The target is the DNA-binding response regulator MtrA, from Bacteria candidate phyla.

Target sequence: MNNKLIFIVDDEPAICRLMRILLEDTGYDIKEFHNGAELMEELLHSALPELVLLDIMLPGMNGYDICRFIKNDPALKQIKVLLFSALSENEMKGKAETSGADAYFSKNIELEYLREKIVTAINPQL

Starting nanobody (the binder), numbered sequentially along the chain: QVQLQESGGGLVQAGGSLRLSCAASGRTYSLVAMGWFRQAPGKEREFVATIILLVGETYYTDSVKGRFTISRDNAKNTVYLQMNSLKPDDTAVYYCAATLTISNSGRDPSSVNYWGQGTQVTVSS

Structure prediction before any mutation:
């Protein structure tokens, strides 16, 4: 039985570390990635996460396209994808919904609300 | 909600040092970053330094790199700005700033949720 697993993808390492701390009491194992290529290689070769927390604005590859790839692959589409960005929710809405994301949010929300959205995405009974 | 109290400002000769402190009180568990901005007469408030409280990552404006060091004491909900090799151009009111969000890591005035009252730093030649 695999451990519960979350991937965090953001090109700012401090944001990845902050998200790990935010989620440390959930019982999930956390893996951090700083670009889309690292994420894609891991998805092809390793145990799959329950959730990917994915920055939209990654170098070389945008998070909408990565989300679409995950959701269109029969082996990966069960993975929940939560997009986040410095963009407003209004700016993200059309593309986020078209990408198949399970949820999306702005980085301009308070950290406690961000944690609640992530936890709810993993376990909607909460 | 959150109150910020600065201390440590004053008058110092060029080349000297000062240490600013900012203590946060109230609902501090929701804070993401704390830092410092400064405002010289007739100028806009500008970013100086910030620290991400939980992870310790720091950011500085270019003109203070190597001279200023921001640090934290999470047990006291306090951040410090050690200012070395002070120049007359560093003369300003220094404001403590605190943020609730991860956007911009607290480096843009528009992302700041709480401001201190300011403390004057004057560097004489």
């Amino acid at each position: 039985m695999n451990n519960k697993l979350i991937f965090i993808v953001d090109d700012e390492p401090a944001i990845c570390r902050l998200m790990r701390i935010l989620l440390e009491d959930t019982g999930y194992d956390i893996k951090e990635f700083h670009n889309g290529a690292e994420l894609m290689e891991e998805l092809l070769h390793s145990a799959l996460p329950e959730l990917v927390l994915l920055d939209i604005m990654l170098p070389g590859m945008n998070g909408y396209d990565i989300c679409r790839f995950i959701k269109n692959d029969p082996a990966l589409k069960q993975i929940k994808v939560l997009l986040f960005s410095a963009l407003s929710e209004n700016e993200m809405k059309g593309k986020a919904e078209t990408s198949g994301a399970d949820a999306y949010f702005s980085k301009n929300i308070e950290l406690e609300y961000l944690r609640e959205k992530i936890v709810t995405a993993i376990n909607p009974q909460l | 909600q959150v109150q910020l109290q600065e201390s440590g400002g004053g008058l110092v000769q060029a080349g000297g040092s000062l240490r600013l402190s900012c203590a946060a009180s109230g609902r501090t568990y929701s804070l993401v970053a704390m830092g410092w901005f400064r405002q010289a007469p007739g100028k806009e408030r500008e970013f100086v330094a910030t620290i991400i409280l939980l992870v310790g990552e720091t950011y500085y404006t270019d003109s203070v790199k190597g001279r200023f060091t921001i640090s934290r004491d999470n047990a006291k909900n306090t951040v410090y700005l050690q200012m070395n090799s002070l120049k007359p151009d560093d003369t300003a009111v220094y404001y403590c700033a605190a943020t609730l969000t991860i956007s911009n890591s607290g480096r843009d005035p528009s992302s700041v949720n709480y401001w201190g009252q300011g403390t004057q730093v004057t560097v004489s030649s």

All structures and changes in binding described here are computed predictions, not laboratory measurements.

## Mutant 1

The binder receives S30→T, L100→Y and S103→G. In CDR1, S30 grazes target E112. In CDR3, L100 packs on target E110 and makes a backbone hydrogen bond with L111, while S103 contacts and hydrogen-bonds to target K107 and N108.

Predicted binding rises, and this mutant becomes the parent sequence. T30 makes no steady contact, and Y100 keeps only the packing. G103 retains the backbone bond to target K107, which suggests that this position needs no side chain.

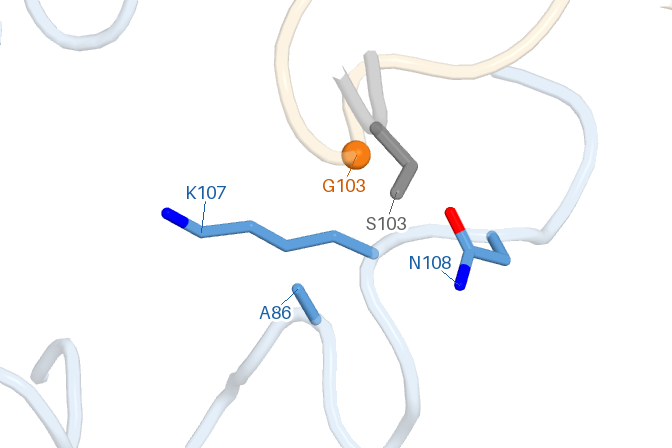
S103→G near target A86, K107 and N108, with the old side chain in gray, the new in orange and target residues in blue. The close-ups each come from a single predicted structure, whose polar contacts are dashed; the description keeps to bonds found in a majority of the models.

## Mutant 2

T30→S reverts a residue with no steady contact, alongside I52→L and L54→S in CDR2. I52 brushes target A14 and L18, and L54 packs against target L18 and I21.

The combination is worth a look because it improves predicted binding, and it is carried forward. S30 grazes target E110, L52 brushes A14 and I15, and S54 only skims L18 and I21. Binder I102 gains packing on target L111, so trimming CDR2 may let CDR3 settle closer.

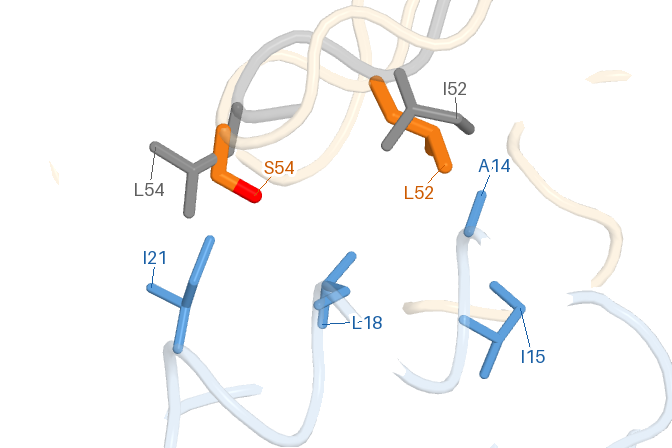
L54→S and I52→L beside target A14, I15, L18 and I21.

## Mutant 3

The substitutions are S30→M, L52→V and Y100→G. S30 and L52 touch the target lightly, whereas Y100 packs on target E110 and here makes the backbone bond to L111.

The predicted effect is strongly unfavorable for binding, and the parent sequence stays. The complex has no reliable pose. Glycine at 100 plausibly removes packing and loosens the backbone, though the other substitutions may contribute.

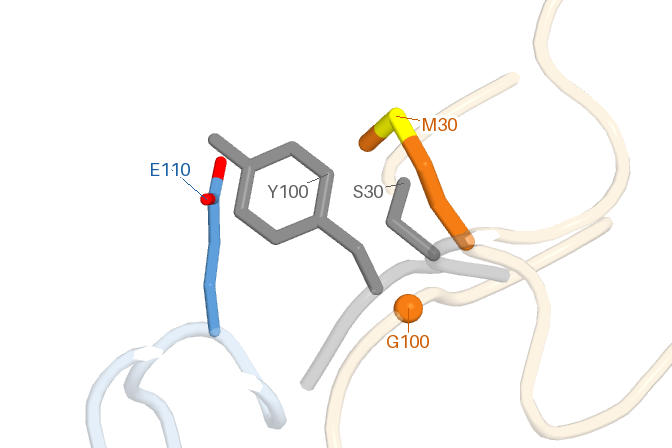
Y100→G and S30→M with target E110.

## Mutant 4

Y100→L restores the original residue against target E110. P109→E changes a CDR3 residue with no steady target contact.

Against the parent sequence, the computed outcome is positive for binding, and both are kept. L100 packs on target E110, so an aromatic ring seems unnecessary. Its backbone bond is absent in this model and binder E109 makes no steady contact, leaving the gain unexplained.

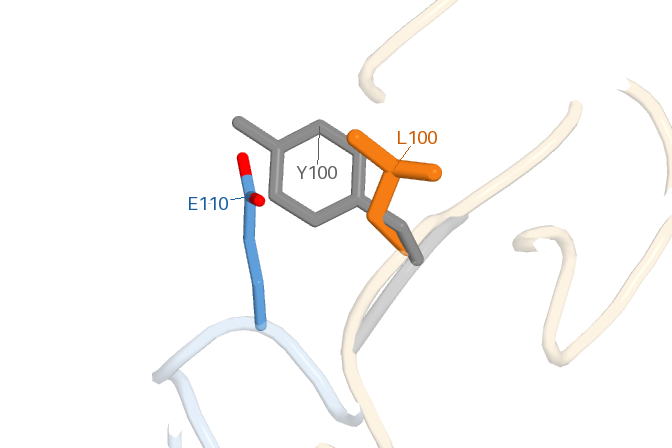
Y100→L against target E110.

## Mutant 5

S30→Y is paired with E57→W. S30 now has no steady contact, while E57 in CDR2 packs on target A14 and forms a salt bridge with R17.

Predicted binding drops sharply, and neither is kept. The binder cannot be placed with confidence. Tryptophan may be too bulky beside this target helix, but the tyrosine could also be responsible.

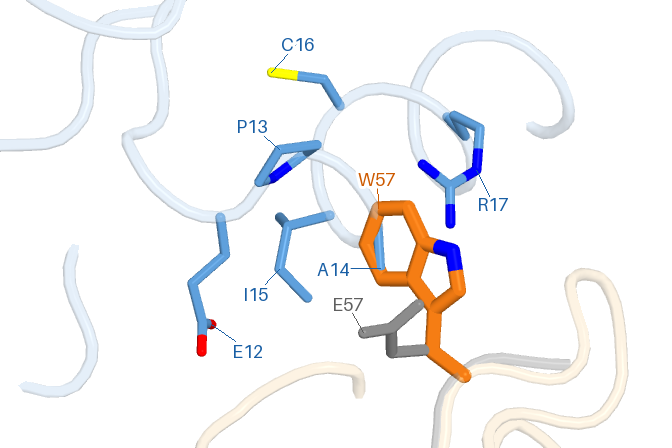
E57→W, laid onto the parent sequence's pose, near target A14 and R17.

## Mutant 6

S30→Y comes with I102→E and S105→G in CDR3. I102 packs on target L18, K107 and L111 and makes a backbone bond to K107. S105 grazes target E12 and I15.

This set merits attention because it severely impairs predicted binding, so the parent sequence stands. No dependable pose emerges. A likely cause is the cost of burying glutamate's charge among the target's leucines.

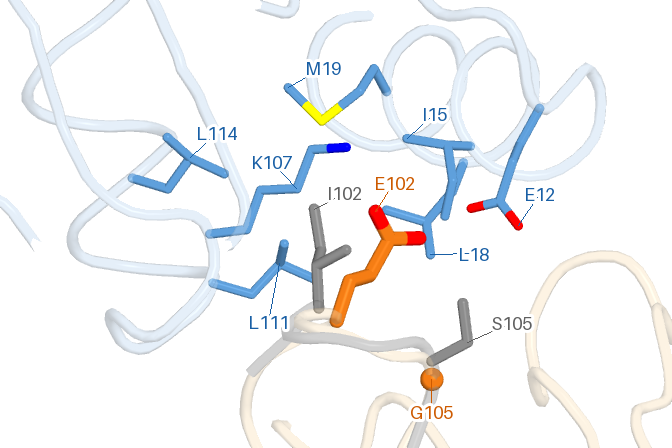
I102→E and S105→G, laid onto the parent sequence's pose, near target E12, I15, L18 and L111.

## Mutant 7

E57→L, T101→S and R107→S alter three contact residues. Binder E57 pairs with target R17, T101 packs on target N108 and I109, and binder R107 forms a salt bridge with target E12.

The modelled effect on binding is highly unfavorable, and the mutant is discarded. Its placement is uncertain. Both salt bridges become impossible and threonine's methyl group is gone, so the costs cannot be separated.

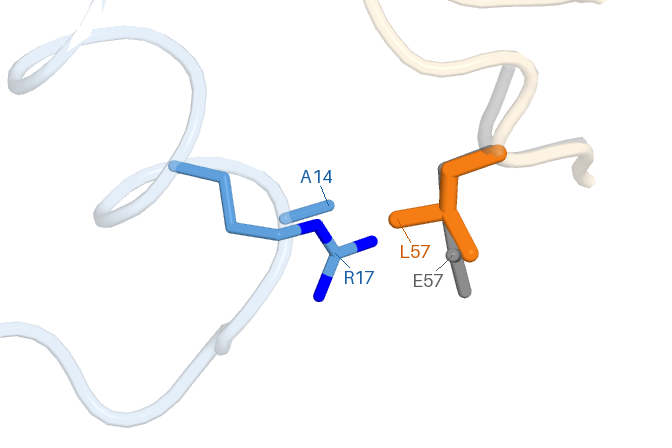
E57→L, laid onto the parent sequence's pose, beside target A14 and R17.

## Mutant 8

S54→N changes a residue skimming target L18 and I21. I102→L changes the branching of the side chain lying against target L18, K107 and L111.

Computed binding comes out far below that of the parent sequence, which is retained. Yet L102 keeps the same contacts, and N54 still brushes target I21. The contacts do not explain the loss, which could reflect leucine's shape or asparagine's greater size.

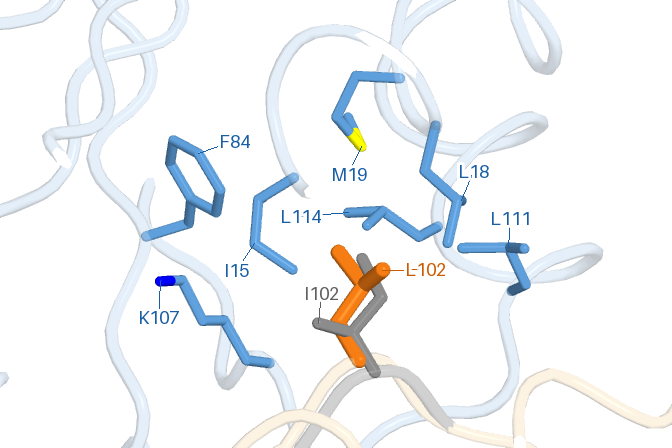
I102→L among target I15, L18, F84, K107 and L111.

## Mutant 9

L100→N, T101→L and I102→Y replace consecutive CDR3 residues. Together, the originals lie along target K107 to L111, with I102 also reaching target L18.

Predicted binding falls steeply, and none is carried forward. There is no trustworthy pose. Tyrosine may overfill the hydrophobic site, and losing two β-branched residues may disfavor the extended backbone that pairs with the target.

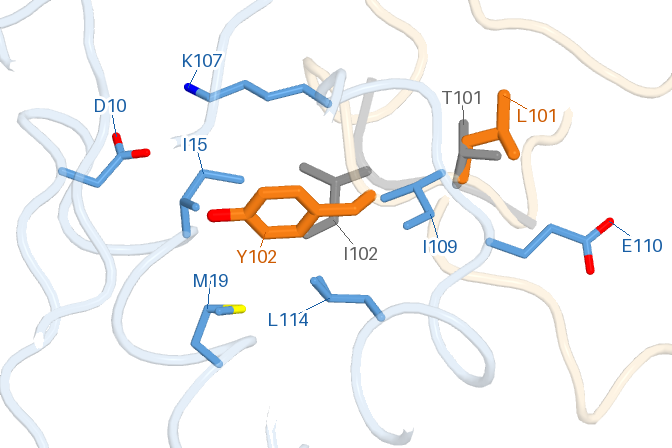
I102→Y and T101→L near target I15, K107, I109 and E110.

## Mutant 10

Y59→V shortens a CDR2 residue that brushes target E12 and A14. R107→S removes the binder's salt bridge partner for that same E12.

The pair is instructive because it greatly weakens predicted binding, and it is set aside. The pose is again unresolved. Both mutants containing R107→S fare badly, consistent with target E12 needing a positive partner, although neither isolates the substitution.

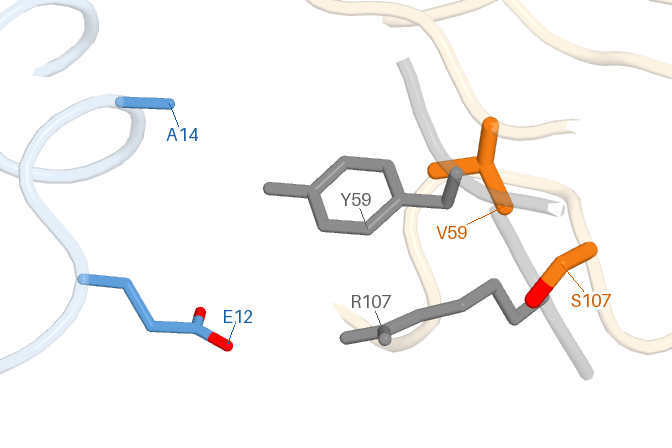
Y59→V and R107→S around target E12 and A14.

## Mutant 11

Y59→R and T101→K introduce two positive charges. Y59 lies lightly against target E12 and A14, and T101 packs on target N108 and I109.

The expected effect on binding is very unfavorable, so the parent sequence remains. No convincing complex forms in the model. Although target E12 and E110 are acidic, long charged side chains may fit poorly where a ring and a compact threonine sit.

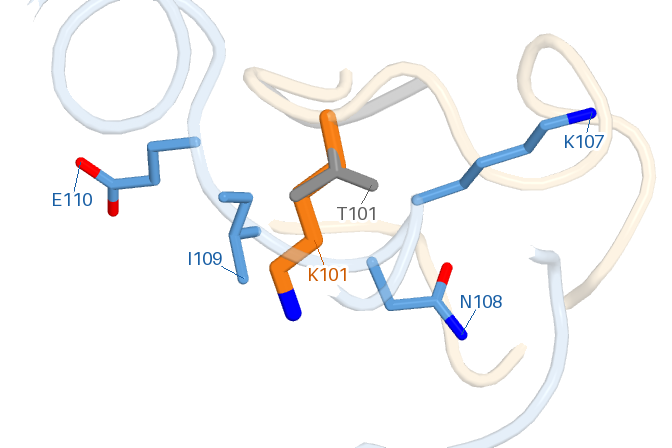
T101→K alongside target K107, N108, I109 and E110.

## Mutant 12

The substitutions are Y29→R, V55→L and S105→G. Y29 in CDR1 grazes target E112, V55 in CDR2 packs on target R17 and L18, and S105 skims target E12 and I15.

Relative to the parent sequence, computed binding is much worse, and the mutant is dropped. Without a reliable pose, the cause is open. Leucine may crowd the target helix, or glycine may make CDR3 too flexible.

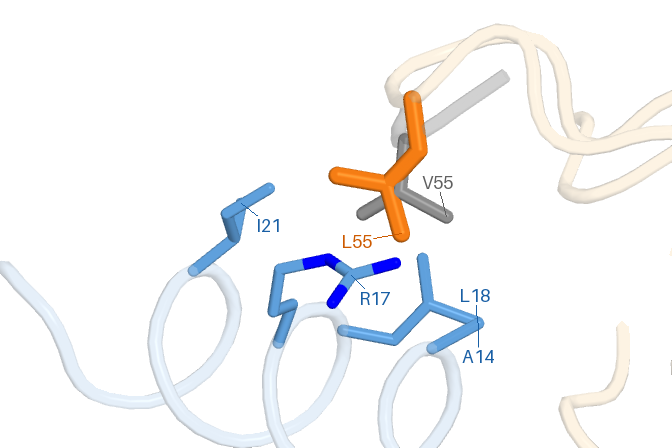
V55→L near target A14, R17, L18 and I21.

## Mutant 13

E57→Q neutralizes the residue that packs on target A14 and pairs with R17. A33→S and T99→S change binder positions without steady target contacts.

Predicted binding increases, and this becomes the parent sequence. Q57 still packs on target A14, and neither serine makes a steady contact. The salt bridge to target R17 therefore appears dispensable when a similarly shaped polar residue takes over, but the contacts do not reveal the source of the gain.

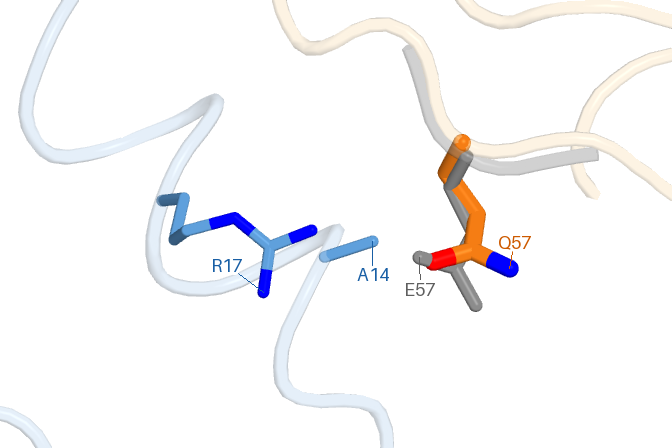
E57→Q beside target A14 and R17.

## Mutant 14

L52→F, S54→N and S105→R each enlarge a lightly touching residue. L52 brushes target A14, I15 and L18, S54 brushes L18 and I21, and S105 brushes E12 and I15.

These deserve a look because they sharply reduce predicted binding, and the parent sequence is unchanged. The binder has no well-defined placement. Light contact need not mean spare room, and the added bulk may push the loops off the target helix.

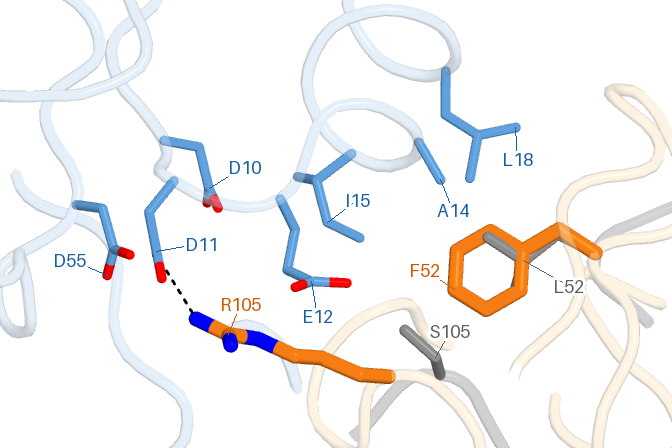
S105→R and L52→F near target E12, A14, I15 and L18.

## Mutant 15

S54→G and V55→K alter the CDR2 stretch facing target R17, L18 and I21. S111→N changes a CDR3 residue that grazes target N108.

The predicted effect is heavily unfavorable for binding, and all three are rejected. The pose is uncertain. Lysine at 55 would put a positive charge beside target R17 and replace compact hydrophobic packing, either of which could be costly.

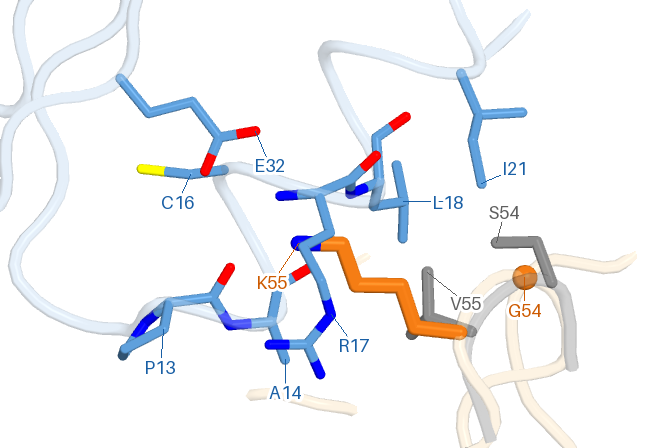
V55→K and S54→G, laid onto the parent sequence's pose, near target R17, L18 and I21.

## Mutant 16

N104→F and V112→M change two CDR3 residues, neither of which contacts the target steadily.

Computed binding improves on the parent sequence, and both are carried forward. F104 packs on target A86, while M112 makes no steady contact. Binder I102 also gains packing on target I15 and F84, and binder S111 hydrogen-bonds to target N108. The ring plausibly extends the hydrophobic interface, though methionine could help indirectly.

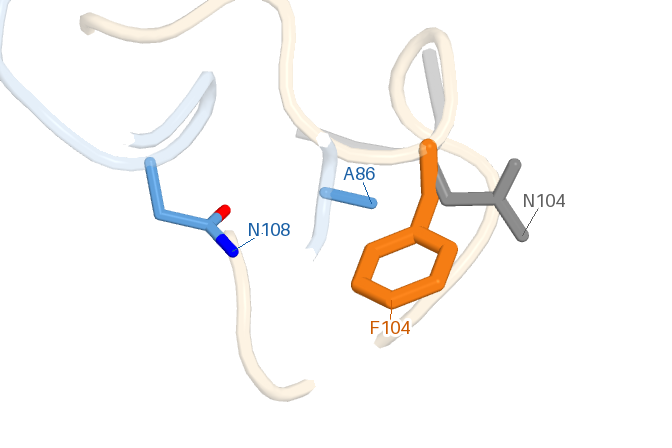
N104→F near target A86 and N108.

## Mutant 17

F104→Y adds a hydroxyl to the ring on target A86. S111→D puts a charge on the binder residue that hydrogen-bonds to target N108.

Predicted binding declines, and the parent sequence is kept. Y104 still packs on target A86, but D111 only grazes N108, and binder I102 loses contact with target F84. The missing hydrogen bond and looser packing probably account for the decline.

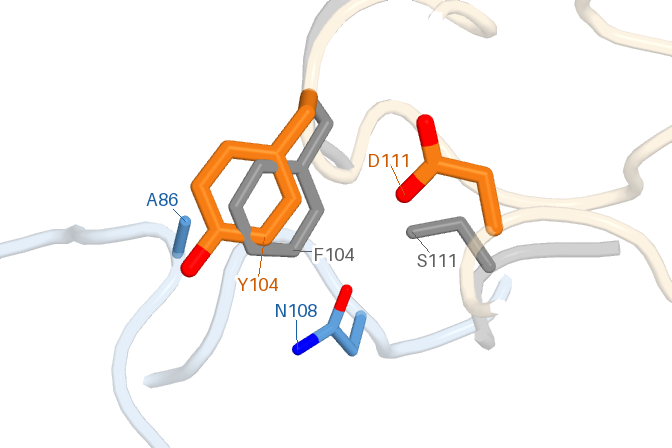
F104→Y and S111→D with target A86 and N108.

## Mutant 18

The substitutions are L52→I, S105→G and S111→T. L52 brushes target A14, I15 and L18, S105 now hydrogen-bonds to target E12, and S111 to target N108.

These small changes are worth examining because they greatly impair predicted binding, and they are not kept. I52 grazes only target L18, G105 makes no steady contact, and T111 packs on target N108 without bonding. Binder Q57 also loses a hydrogen bond that it makes to target R17 in the parent sequence. These polar losses are the likely cause.

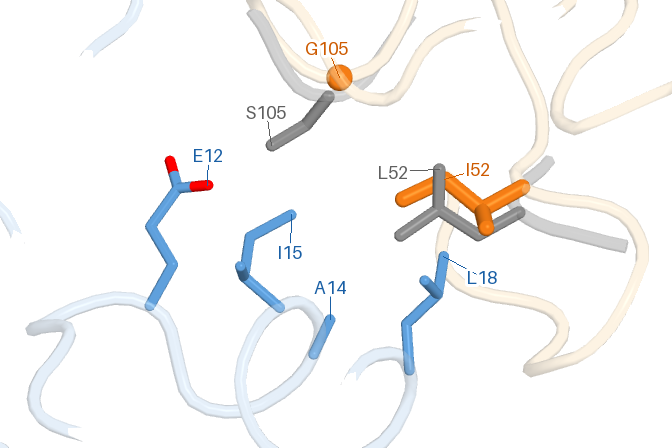
L52→I and S105→G near target E12, A14, I15 and L18.

## What the target wants

The best design is mutant 16, with a confidently modelled interface and far better predicted binding than the start.

Final sequence: QVQLQESGGGLVQAGGSLRLSCAASGRTYSLVSMGWFRQAPGKEREFVATILLSVGQTYYTDSVKGRFTISRDNAKNTVYLQMNSLKPDDTAVYYCAASLTIGFSGRDESSMNYWGQGTQVTVSS

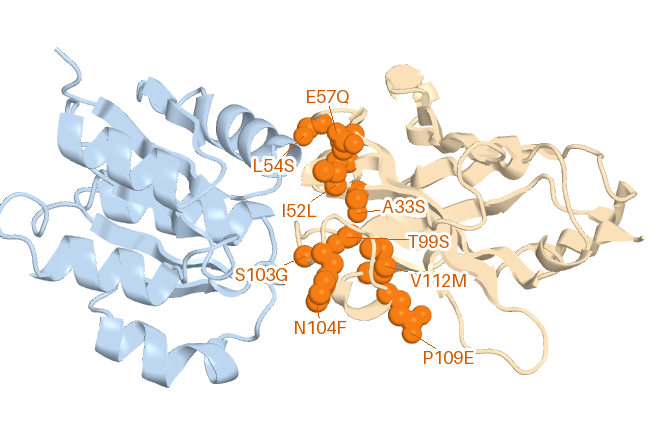
The final complex, with the target in pale blue, the binder in pale orange and side chains that differ from the start as orange spheres.

The predictions favor a CDR3 that runs along target residues 107 to 111, with backbone hydrogen bonds from binder positions 100, 102 and 103. Leucine suits 100, threonine 101 and glycine 103. Isoleucine at 102 appears central, packing on target I15, L18, F84, K107 and L111. Binder F104 adds hydrophobic contact with target A86, as binder V32 does with target L111.

Around this core, the predictions favor specific polar partners. Target E12 takes a salt bridge from binder R107 and hydrogen bonds from Y59 and S105, while target N108 bonds to binder S111. Against the target helix, CDR2 does well with leucine at 52, a small serine at 54, compact valine at 55 and glutamine at 57.

Most substitutions come in groups, so individual blame is tentative. Even so, the predictions argue against replacing binder T101 or I102, adding bulk or positive charge to CDR2, and removing the partners of target E12 and N108.